Researcher: A tryptophan on a strand, next to proline-rich loops and a short helix, marks this site on a bacterial aspartate kinase. Antibody numbering runs sequentially along each chain.

Target: MLTLRRLNDTFAIHRWPVDSAIPAAAFSASWFSITRTDEELSLVIPSYITLPSTHRSDGWQALAVVGPLDFSLTGILAGLSGTLAQAGISIFAISTFDTDILLIKAEHMEAAMNSLQQAGYRIESAPTPTALT

Starting Fv: VH: DVQLQESGPSLVKPSQTLSLTCSVTGDSITSNWWSWIRKFPGNRLEYMGYVFVDDNPDYNPSLKSRISITRDTSKNQYYLDLNSVTTEDTATYYCANQDLDYWGQGTLVTVSA VL: DIVLTQSPATLSVTPGNSVSLSCRASQSVHKLLHWYQQKSHESPRLLIKFASESASGIPSRFSGSGSGTDFTLSINSVETEDFGMYFCQQNLETLYTFGGGTKLEIK

Backbone model:
Amino acid sequence: MLTLRRLNDTFAIHRWPVDSAIPAAAFSASWFSITRTDEELSLVIPSYITLPSTHRSDGWQALAVVGPLDFSLTGILAGLSGTLAQAGISIFAISTFDTDILLIKAEHMEAAMNSLQQAGYRIESAPTPTALT
Amino acid sequence: DVQLQESGPSLVKPSQTLSLTCSVTGDSITSNWWSWIRKFPGNRLEYMGYVFVDDNPDYNPSLKSRISITRDTSKNQYYLDLNSVTTEDTATYYCANQDLDYWGQGTLVTVSA
Amino acid sequence: DIVLTQSPATLSVTPGNSVSLSCRASQSVHKLLHWYQQKSHESPRLLIKFASESASGIPSRFSGSGSGTDFTLSINSVETEDFGMYFCQQNLETLYTFGGGTKLEIK
Repeated sequence: MLTLRRLNDTFAIHRWPVDSAIPAAAFSASWFSITRTDEELSLVIPSYITLPSTHRSDGWQALAVVGPLDFSLTGILAGLSGTLAQAGISIFAISTFDTDILLIKAEHMEAAMNSLQQAGYRIESAPTPTALT
Repeated sequence: DVQLQESGPSLVKPSQTLSLTCSVTGDSITSNWWSWIRKFPGNRLEYMGYVFVDDNPDYNPSLKSRISITRDTSKNQYYLDLNSVTTEDTATYYCANQDLDYWGQGTLVTVSA
Repeated sequence: DIVLTQSPATLSVTPGNSVSLSCRASQSVHKLLHWYQQKSHESPRLLIKFASESASGIPSRFSGSGSGTDFTLSINSVETEDFGMYFCQQNLETLYTFGGGTKLEIK
């Protein structure tokens, strides 16, 4: 069965004009996602990085499928999104070469992880951050 | 390579508006946000604010009531207007790109009667 | 407002010796801390970006370290052209702030 890992950061999703330059600050993050279409530049950036924004959605947390995933696999995202849809939980999904990442509002993350576990998915913890001990 | 050049008066009287122009070459003004920074006598730098796409600026709170940063995409220029200046606004003014890796050469503006 | 505190305010050094300049942030800026050099009658010049990455064309004697709140710019074997002002700057927030600067001068 598939395993997912919760990432440490909280993310914001920004909608920028299509011709915008990519902000250099994004490259300081361990993970970010930027997608350009002919209508927008969409940026998923850790919330601790403040960007100017005409439109923004805050409070997203992430589950990453532990990969890499074989391209011949079918229904992986459909299974995940179907489970969460039955729980009434909205997602923002991103696929990469090796894996899928689900963004889920922070207030829904615990319910999302519970629903996925009940459906047979495994949730492993994120790597322990550097802590004051 | 991006190049920025400030232009405007070097002397402004108290209570007037200080108006500066930054001319940008090597990049489109629409693709970034663009900054104004000033350096006071005594080597203190102050970030004044920026203008973003769709004329969406933000300003240092200490200046918010007096400052306006605007752009003209047809001229590939952006502007600083600082109202009601005093002698304490005497500084070298710089324009810079969003990542502050390209700066204009700076223009000294003296506020004096 | 993120306050950057640089120390010392002035650093006197004989050319050939090595020095370290400190920048302390009032809150974590992660690695979003940058170092600039400004010589008399010149614009600021980016030296180090993201705490430790050299900007294009910067001599290898300049290096940076740190993350979070405590950052250091190191200059190995100071040369006469290195004298001037050094500033740190954060871009964690869109309204950037600068440190008060360290003046590097000949002893």

Modeller: Every structure and binding outcome here is a computed prediction, with no assay behind it.

Researcher: The first trial makes heavy-chain Q98I and D99I, which graze target A21 to A24, and light-chain T94E, where threonine packs against target T50, L51 and P52. What happens?

Modeller: Predicted affinity is far lower, with no reliable pose. Burying a charge against that largely nonpolar loop may be costly, but the three effects are inseparable.

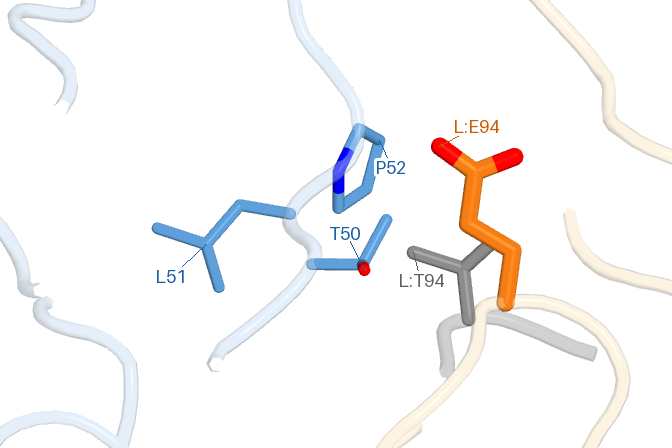
Light-chain T94E on the parent's pose by target T50, L51 and P52, with old side chains gray, new orange and target blue. Only one of the repeated predictions is pictured each time, with dashes for its possible hydrogen bonds; the text follows the consensus of the predictions, so the two can differ.

Researcher: What about heavy-chain V53R and D99M with light-chain F50Q? The valine touches target P17, the aspartate grazes A24, and the phenylalanine covers A24, A25 and S28.

Modeller: They are expected to hurt badly, again leaving no dependable pose. Two nonpolar contacts turn polar, which probably suits proline and alanine poorly.

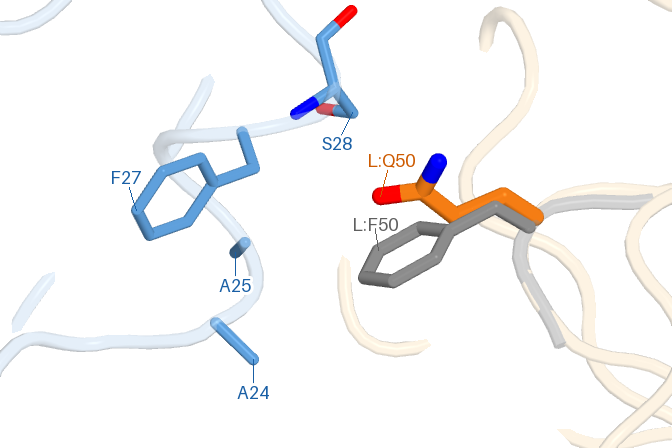
Light-chain F50Q on the parent's pose by target A24, A25, F27 and S28.

Researcher: And heavy-chain S31G with light-chain E93K and T94V? The serine's backbone hydrogen-bonds to target A21, the glutamate skims T50, and the threonine lies on T50 to P52.

Modeller: This comes out ahead in the prediction and becomes the parent. Heavy-chain G31 bonds to target S20, while N32 and D99 gain bonds to the target backbone. Light-chain K93 packs against target T50, and V94 keeps the threonine's packing while adding a backbone bond to T50. Valine plausibly suits that loop, though the credit is shared.

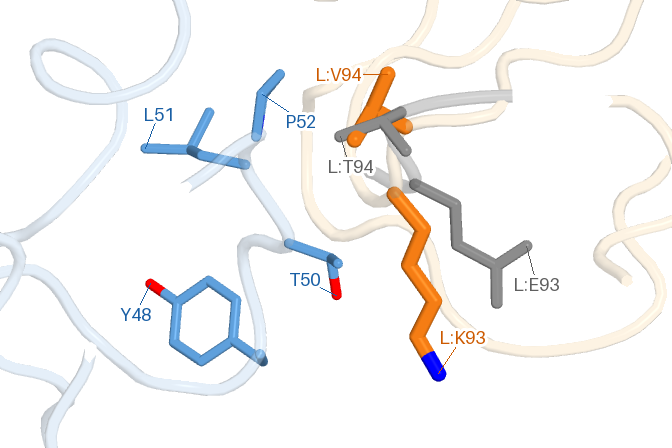
Light-chain T94V and E93K by target Y48 and T50 to P52.

Researcher: Next are heavy-chain T30S and F52W with light-chain N91D. The threonine bonds to target D19, the phenylalanine covers W16 and P52 to T54, and the asparagine brushes A25.

Modeller: Predicted affinity is about level, so the parent stays. Serine keeps the bond, tryptophan covers the same patch except target T54, and aspartate remains peripheral. The swaps seem to preserve each role.

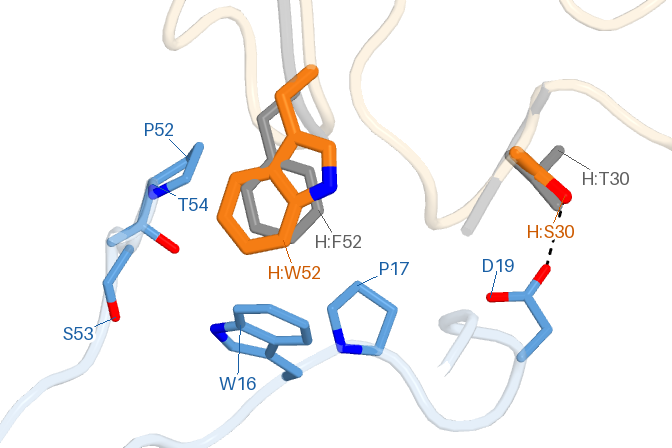
Heavy-chain F52W and T30S by target W16, P17, D19 and P52 to T54.

Researcher: How do heavy-chain W33I, Y50L and F52M fare? All three rings touch target P52, and W33 and F52 also reach W16.

Modeller: The variant falls far behind in the prediction. Isoleucine keeps only target W16, methionine only P52, and leucine has no stable contact. Hydrophobicity alone seems insufficient without broad rings around the proline.

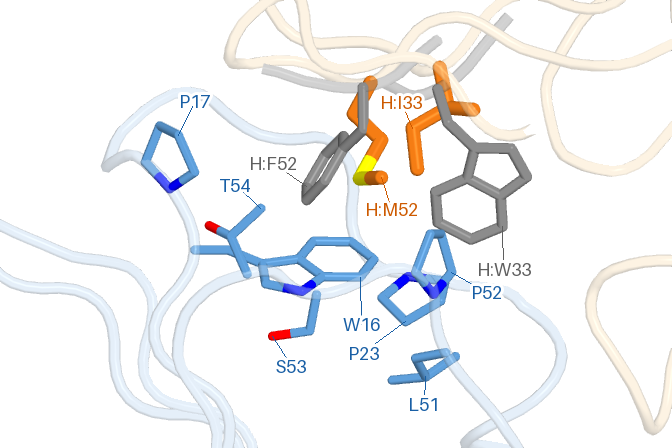
Heavy-chain F52M and W33I by target W16, P17, P23 and L51 to T54.

Researcher: Take heavy-chain Y50R and V53L with light-chain N91T. The tyrosine meets target P52, the valine P17 and T54, and the asparagine just reaches A25.

Modeller: Predicted affinity drops sharply, and no pose is trustworthy. Trading a ring for a charge beside the proline is one possible cause.

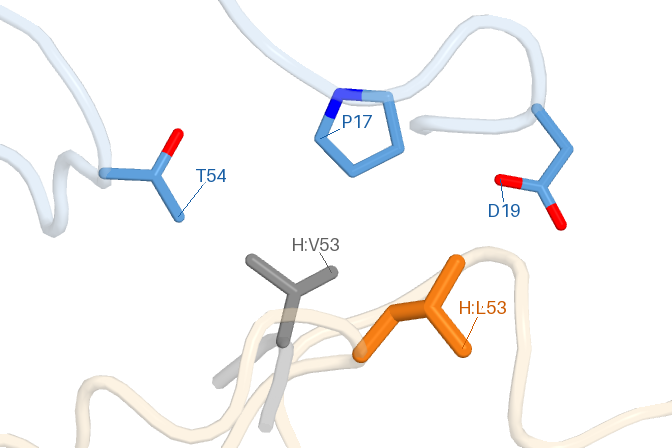
Heavy-chain V53L on the parent's pose by target P17, D19 and T54.

Researcher: And heavy-chain F52R and V53Q, replacing the cover over target W16, P17 and P52 to T54, plus light-chain S52T, which has no regular contact?

Modeller: That is expected to hurt greatly. Arginine bonds to the backbone of target P52 and glutamine to S20, but packing on W16, S53 and T54 shrinks. The new bonds apparently cannot repay it.

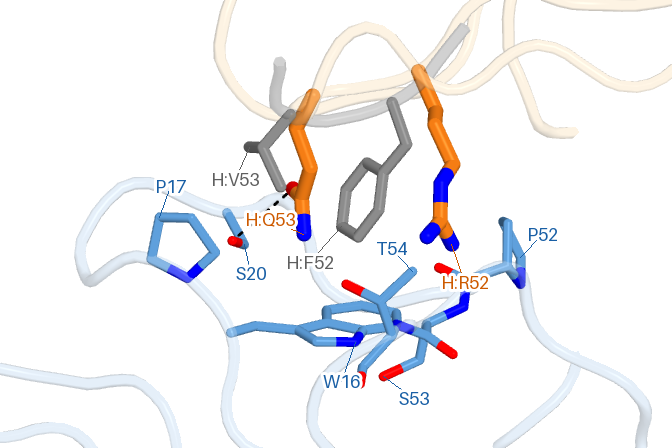
Heavy-chain F52R and V53Q by target W16, P17, S20 and P52 to T54.

Researcher: What of light-chain K31R, A55V and L92V? Only the leucine has stable contacts, packing against target Y48 and pairing backbones with T50.

Modeller: The prediction hardly moves, and the parent stays. V92 keeps both contacts. R31 reaches target F27 and S28, while heavy-chain T30 loses its bond to D19, so gains and losses may cancel.

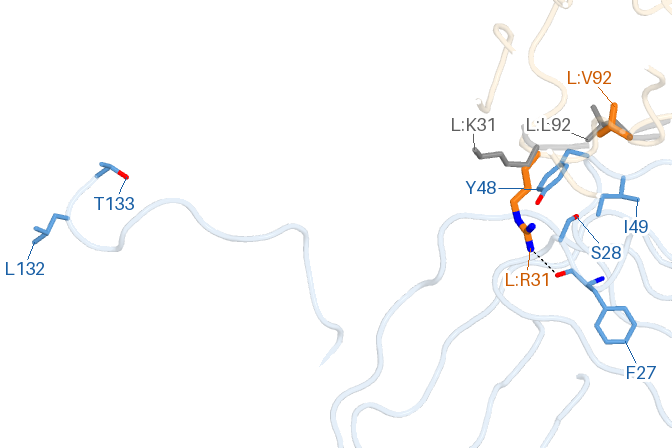
Light-chain L92V and K31R by target residues including F27, S28, Y48 and I49.

Researcher: Now heavy-chain N32Y joins heavy-chain F52W and light-chain N91D. The asparagine at 32 bonds to target A21's backbone, the phenylalanine covers W16 and P52 to T54, and N91 brushes A25.

Modeller: Predicted affinity is higher, and all three carry forward into the new parent. Y32 packs against target A21, G31 returns to bonding with A21, and W52 adds P17. The other two mutations were neutral alongside T30S, which points to the tyrosine, perhaps in concert with them.

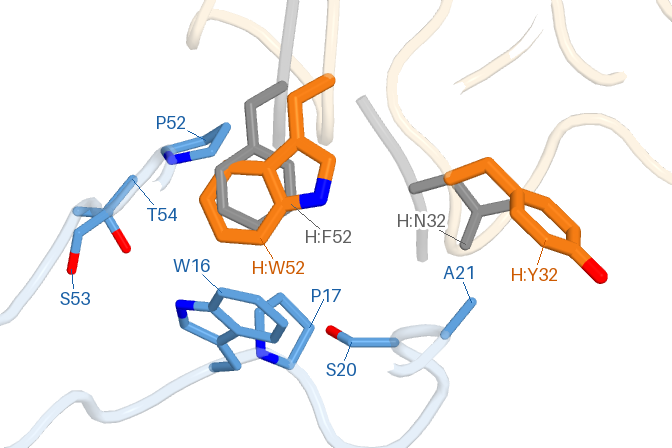
Heavy-chain F52W and N32Y by target W16, P17, S20, A21 and P52 to T54.

Researcher: What if heavy-chain G31S and W52F and light-chain V94T restore starting residues? The glycine bonds to target A21, the tryptophan spans W16, P17, P52 and S53, and the valine meets T50 and P52.

Modeller: This comes out far behind in the prediction. Serine adds a bond to target D19, but phenylalanine loses P17 and S53, and threonine lacks the backbone bond to T50. Those losses may outweigh the gain.

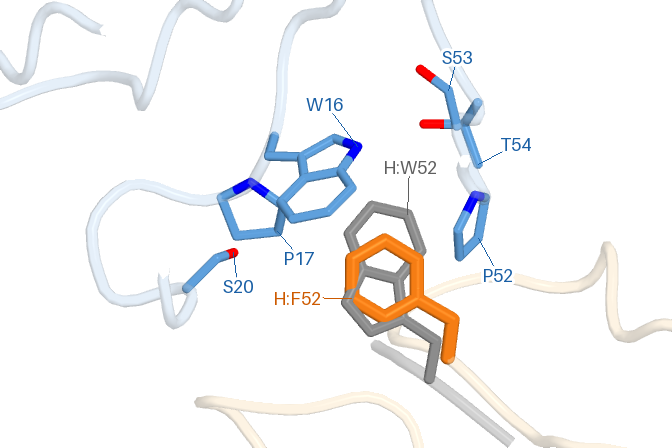
Heavy-chain W52F by target W16, P17, S20 and P52 to T54.

Researcher: Consider heavy-chain W33R with light-chain F50W and L92I. The tryptophan touches target P23 and P52, the phenylalanine the helix, and the leucine Y48 and T50.

Modeller: Predicted affinity is much lower. Both light-chain replacements keep their contacts, while arginine loses target P23. Losing the heavy-chain ring is the likelier cause, though it isn't isolated.

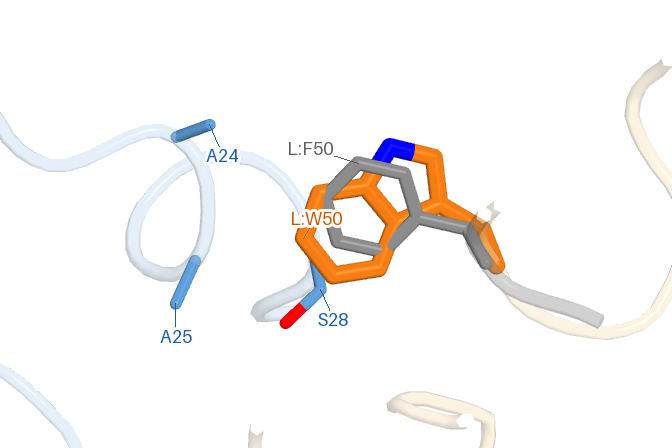
Light-chain F50W by target A24, A25 and S28.

Researcher: And heavy-chain G31H with light-chain L32M and F50H? The glycine bonds to target A21, the leucine touches A25, S28 and I49, and the phenylalanine covers A24, A25 and S28.

Modeller: They are expected to hurt. H31 adds packing against target D19 and methionine matches the leucine's contacts, but H50 trades its packing for one bond to S28. The helix probably prefers nonpolar cover.

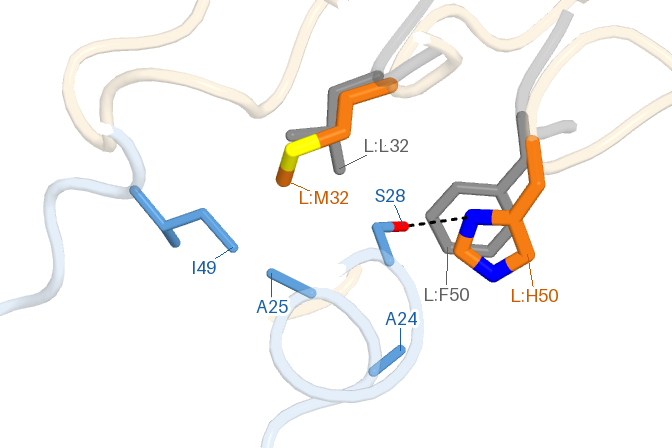
Light-chain L32M and F50H by target A24, A25, S28 and I49.

Researcher: How about heavy-chain N56V with light-chain D91N and L92V? The asparagine skims target S53 and T54, the aspartate skims A25, and the leucine meets Y48 and T50.

Modeller: The parent stays ahead in the prediction. V56 and N91 make no lasting contact, V92 misses target Y48, and light-chain V94 loses its backbone bond. L92V was tolerated earlier, so context may matter.

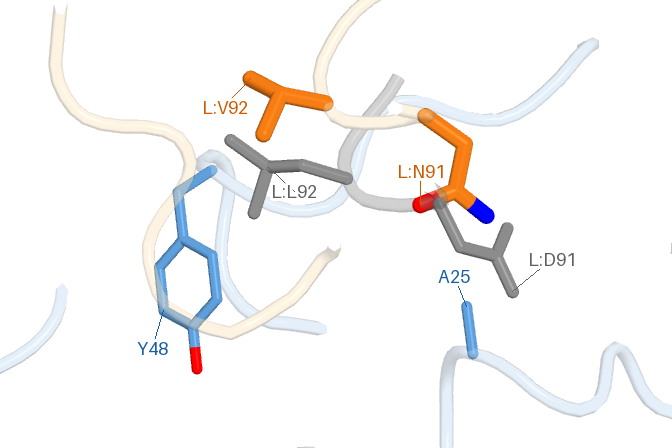
Light-chain L92V and D91N by target A25 and Y48.

Researcher: Then heavy-chain G31A and D99E with light-chain D91L? The glycine bonds to target A21, D99 packs against A24, and D91 grazes A25.

Modeller: Predicted affinity is lower. Alanine adds packing against target S20, glutamate bonds to A24, and leucine finds no stable partner. Heavy-chain W33 loses target P23 and light-chain F50 loses S28, perhaps through a small shift, but the contacts don't identify a cause.

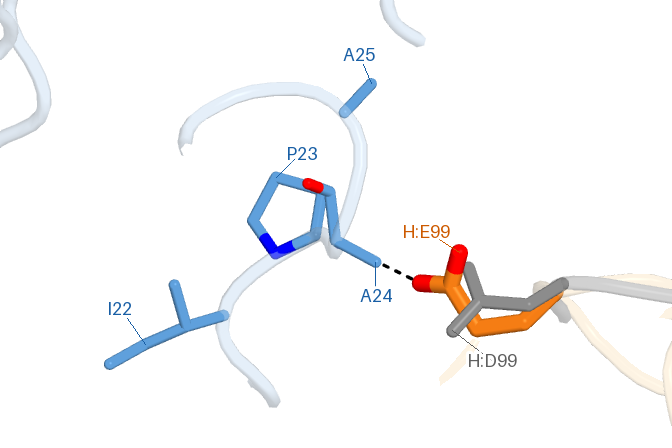
Heavy-chain D99E by target I22 to A25.

Researcher: Which design leads overall, and what does this target want?

Modeller: The leader carries heavy-chain S31G, N32Y and F52W with light-chain N91D, E93K and T94V. Its modelled interface is confident, and its predicted affinity is far above the start's.

Final Fv: VH: DVQLQESGPSLVKPSQTLSLTCSVTGDSITGYWWSWIRKFPGNRLEYMGYVWVDDNPDYNPSLKSRISITRDTSKNQYYLDLNSVTTEDTATYYCANQDLDYWGQGTLVTVSA VL: DIVLTQSPATLSVTPGNSVSLSCRASQSVHKLLHWYQQKSHESPRLLIKFASESASGIPSRFSGSGSGTDFTLSINSVETEDFGMYFCQQDLKVLYTFGGGTKLEIK

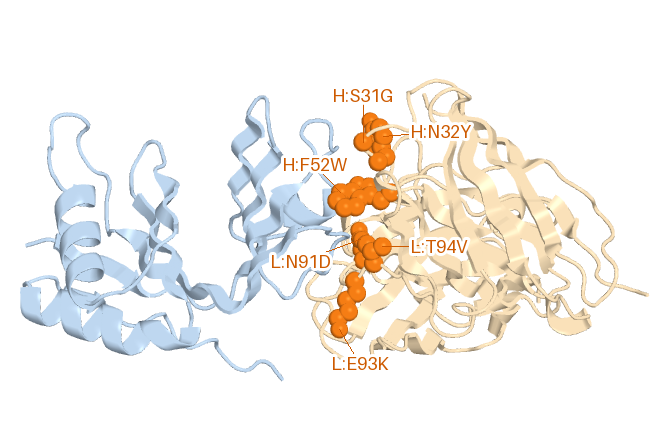
The final complex, with target pale blue, binder pale orange and changed side chains as orange spheres.

Modeller: The predictions favor aromatic rings at heavy-chain 33, 50 and 52 around target P52, with the ring at 52 also covering W16. They favor heavy-chain glycine 31 and tyrosine 32 against target A21, and valine 53 against P17. On the light chain, they favor leucine 32 and phenylalanine 50 over the target helix, leucine 92 against Y48, and lysine 93 and valine 94 beside T50, with 92 and 94 pairing with its backbone. Most of this evidence comes from grouped mutations, but it argues against replacing the central rings with aliphatic or charged side chains, or trading nonpolar packing for a lone hydrogen bond.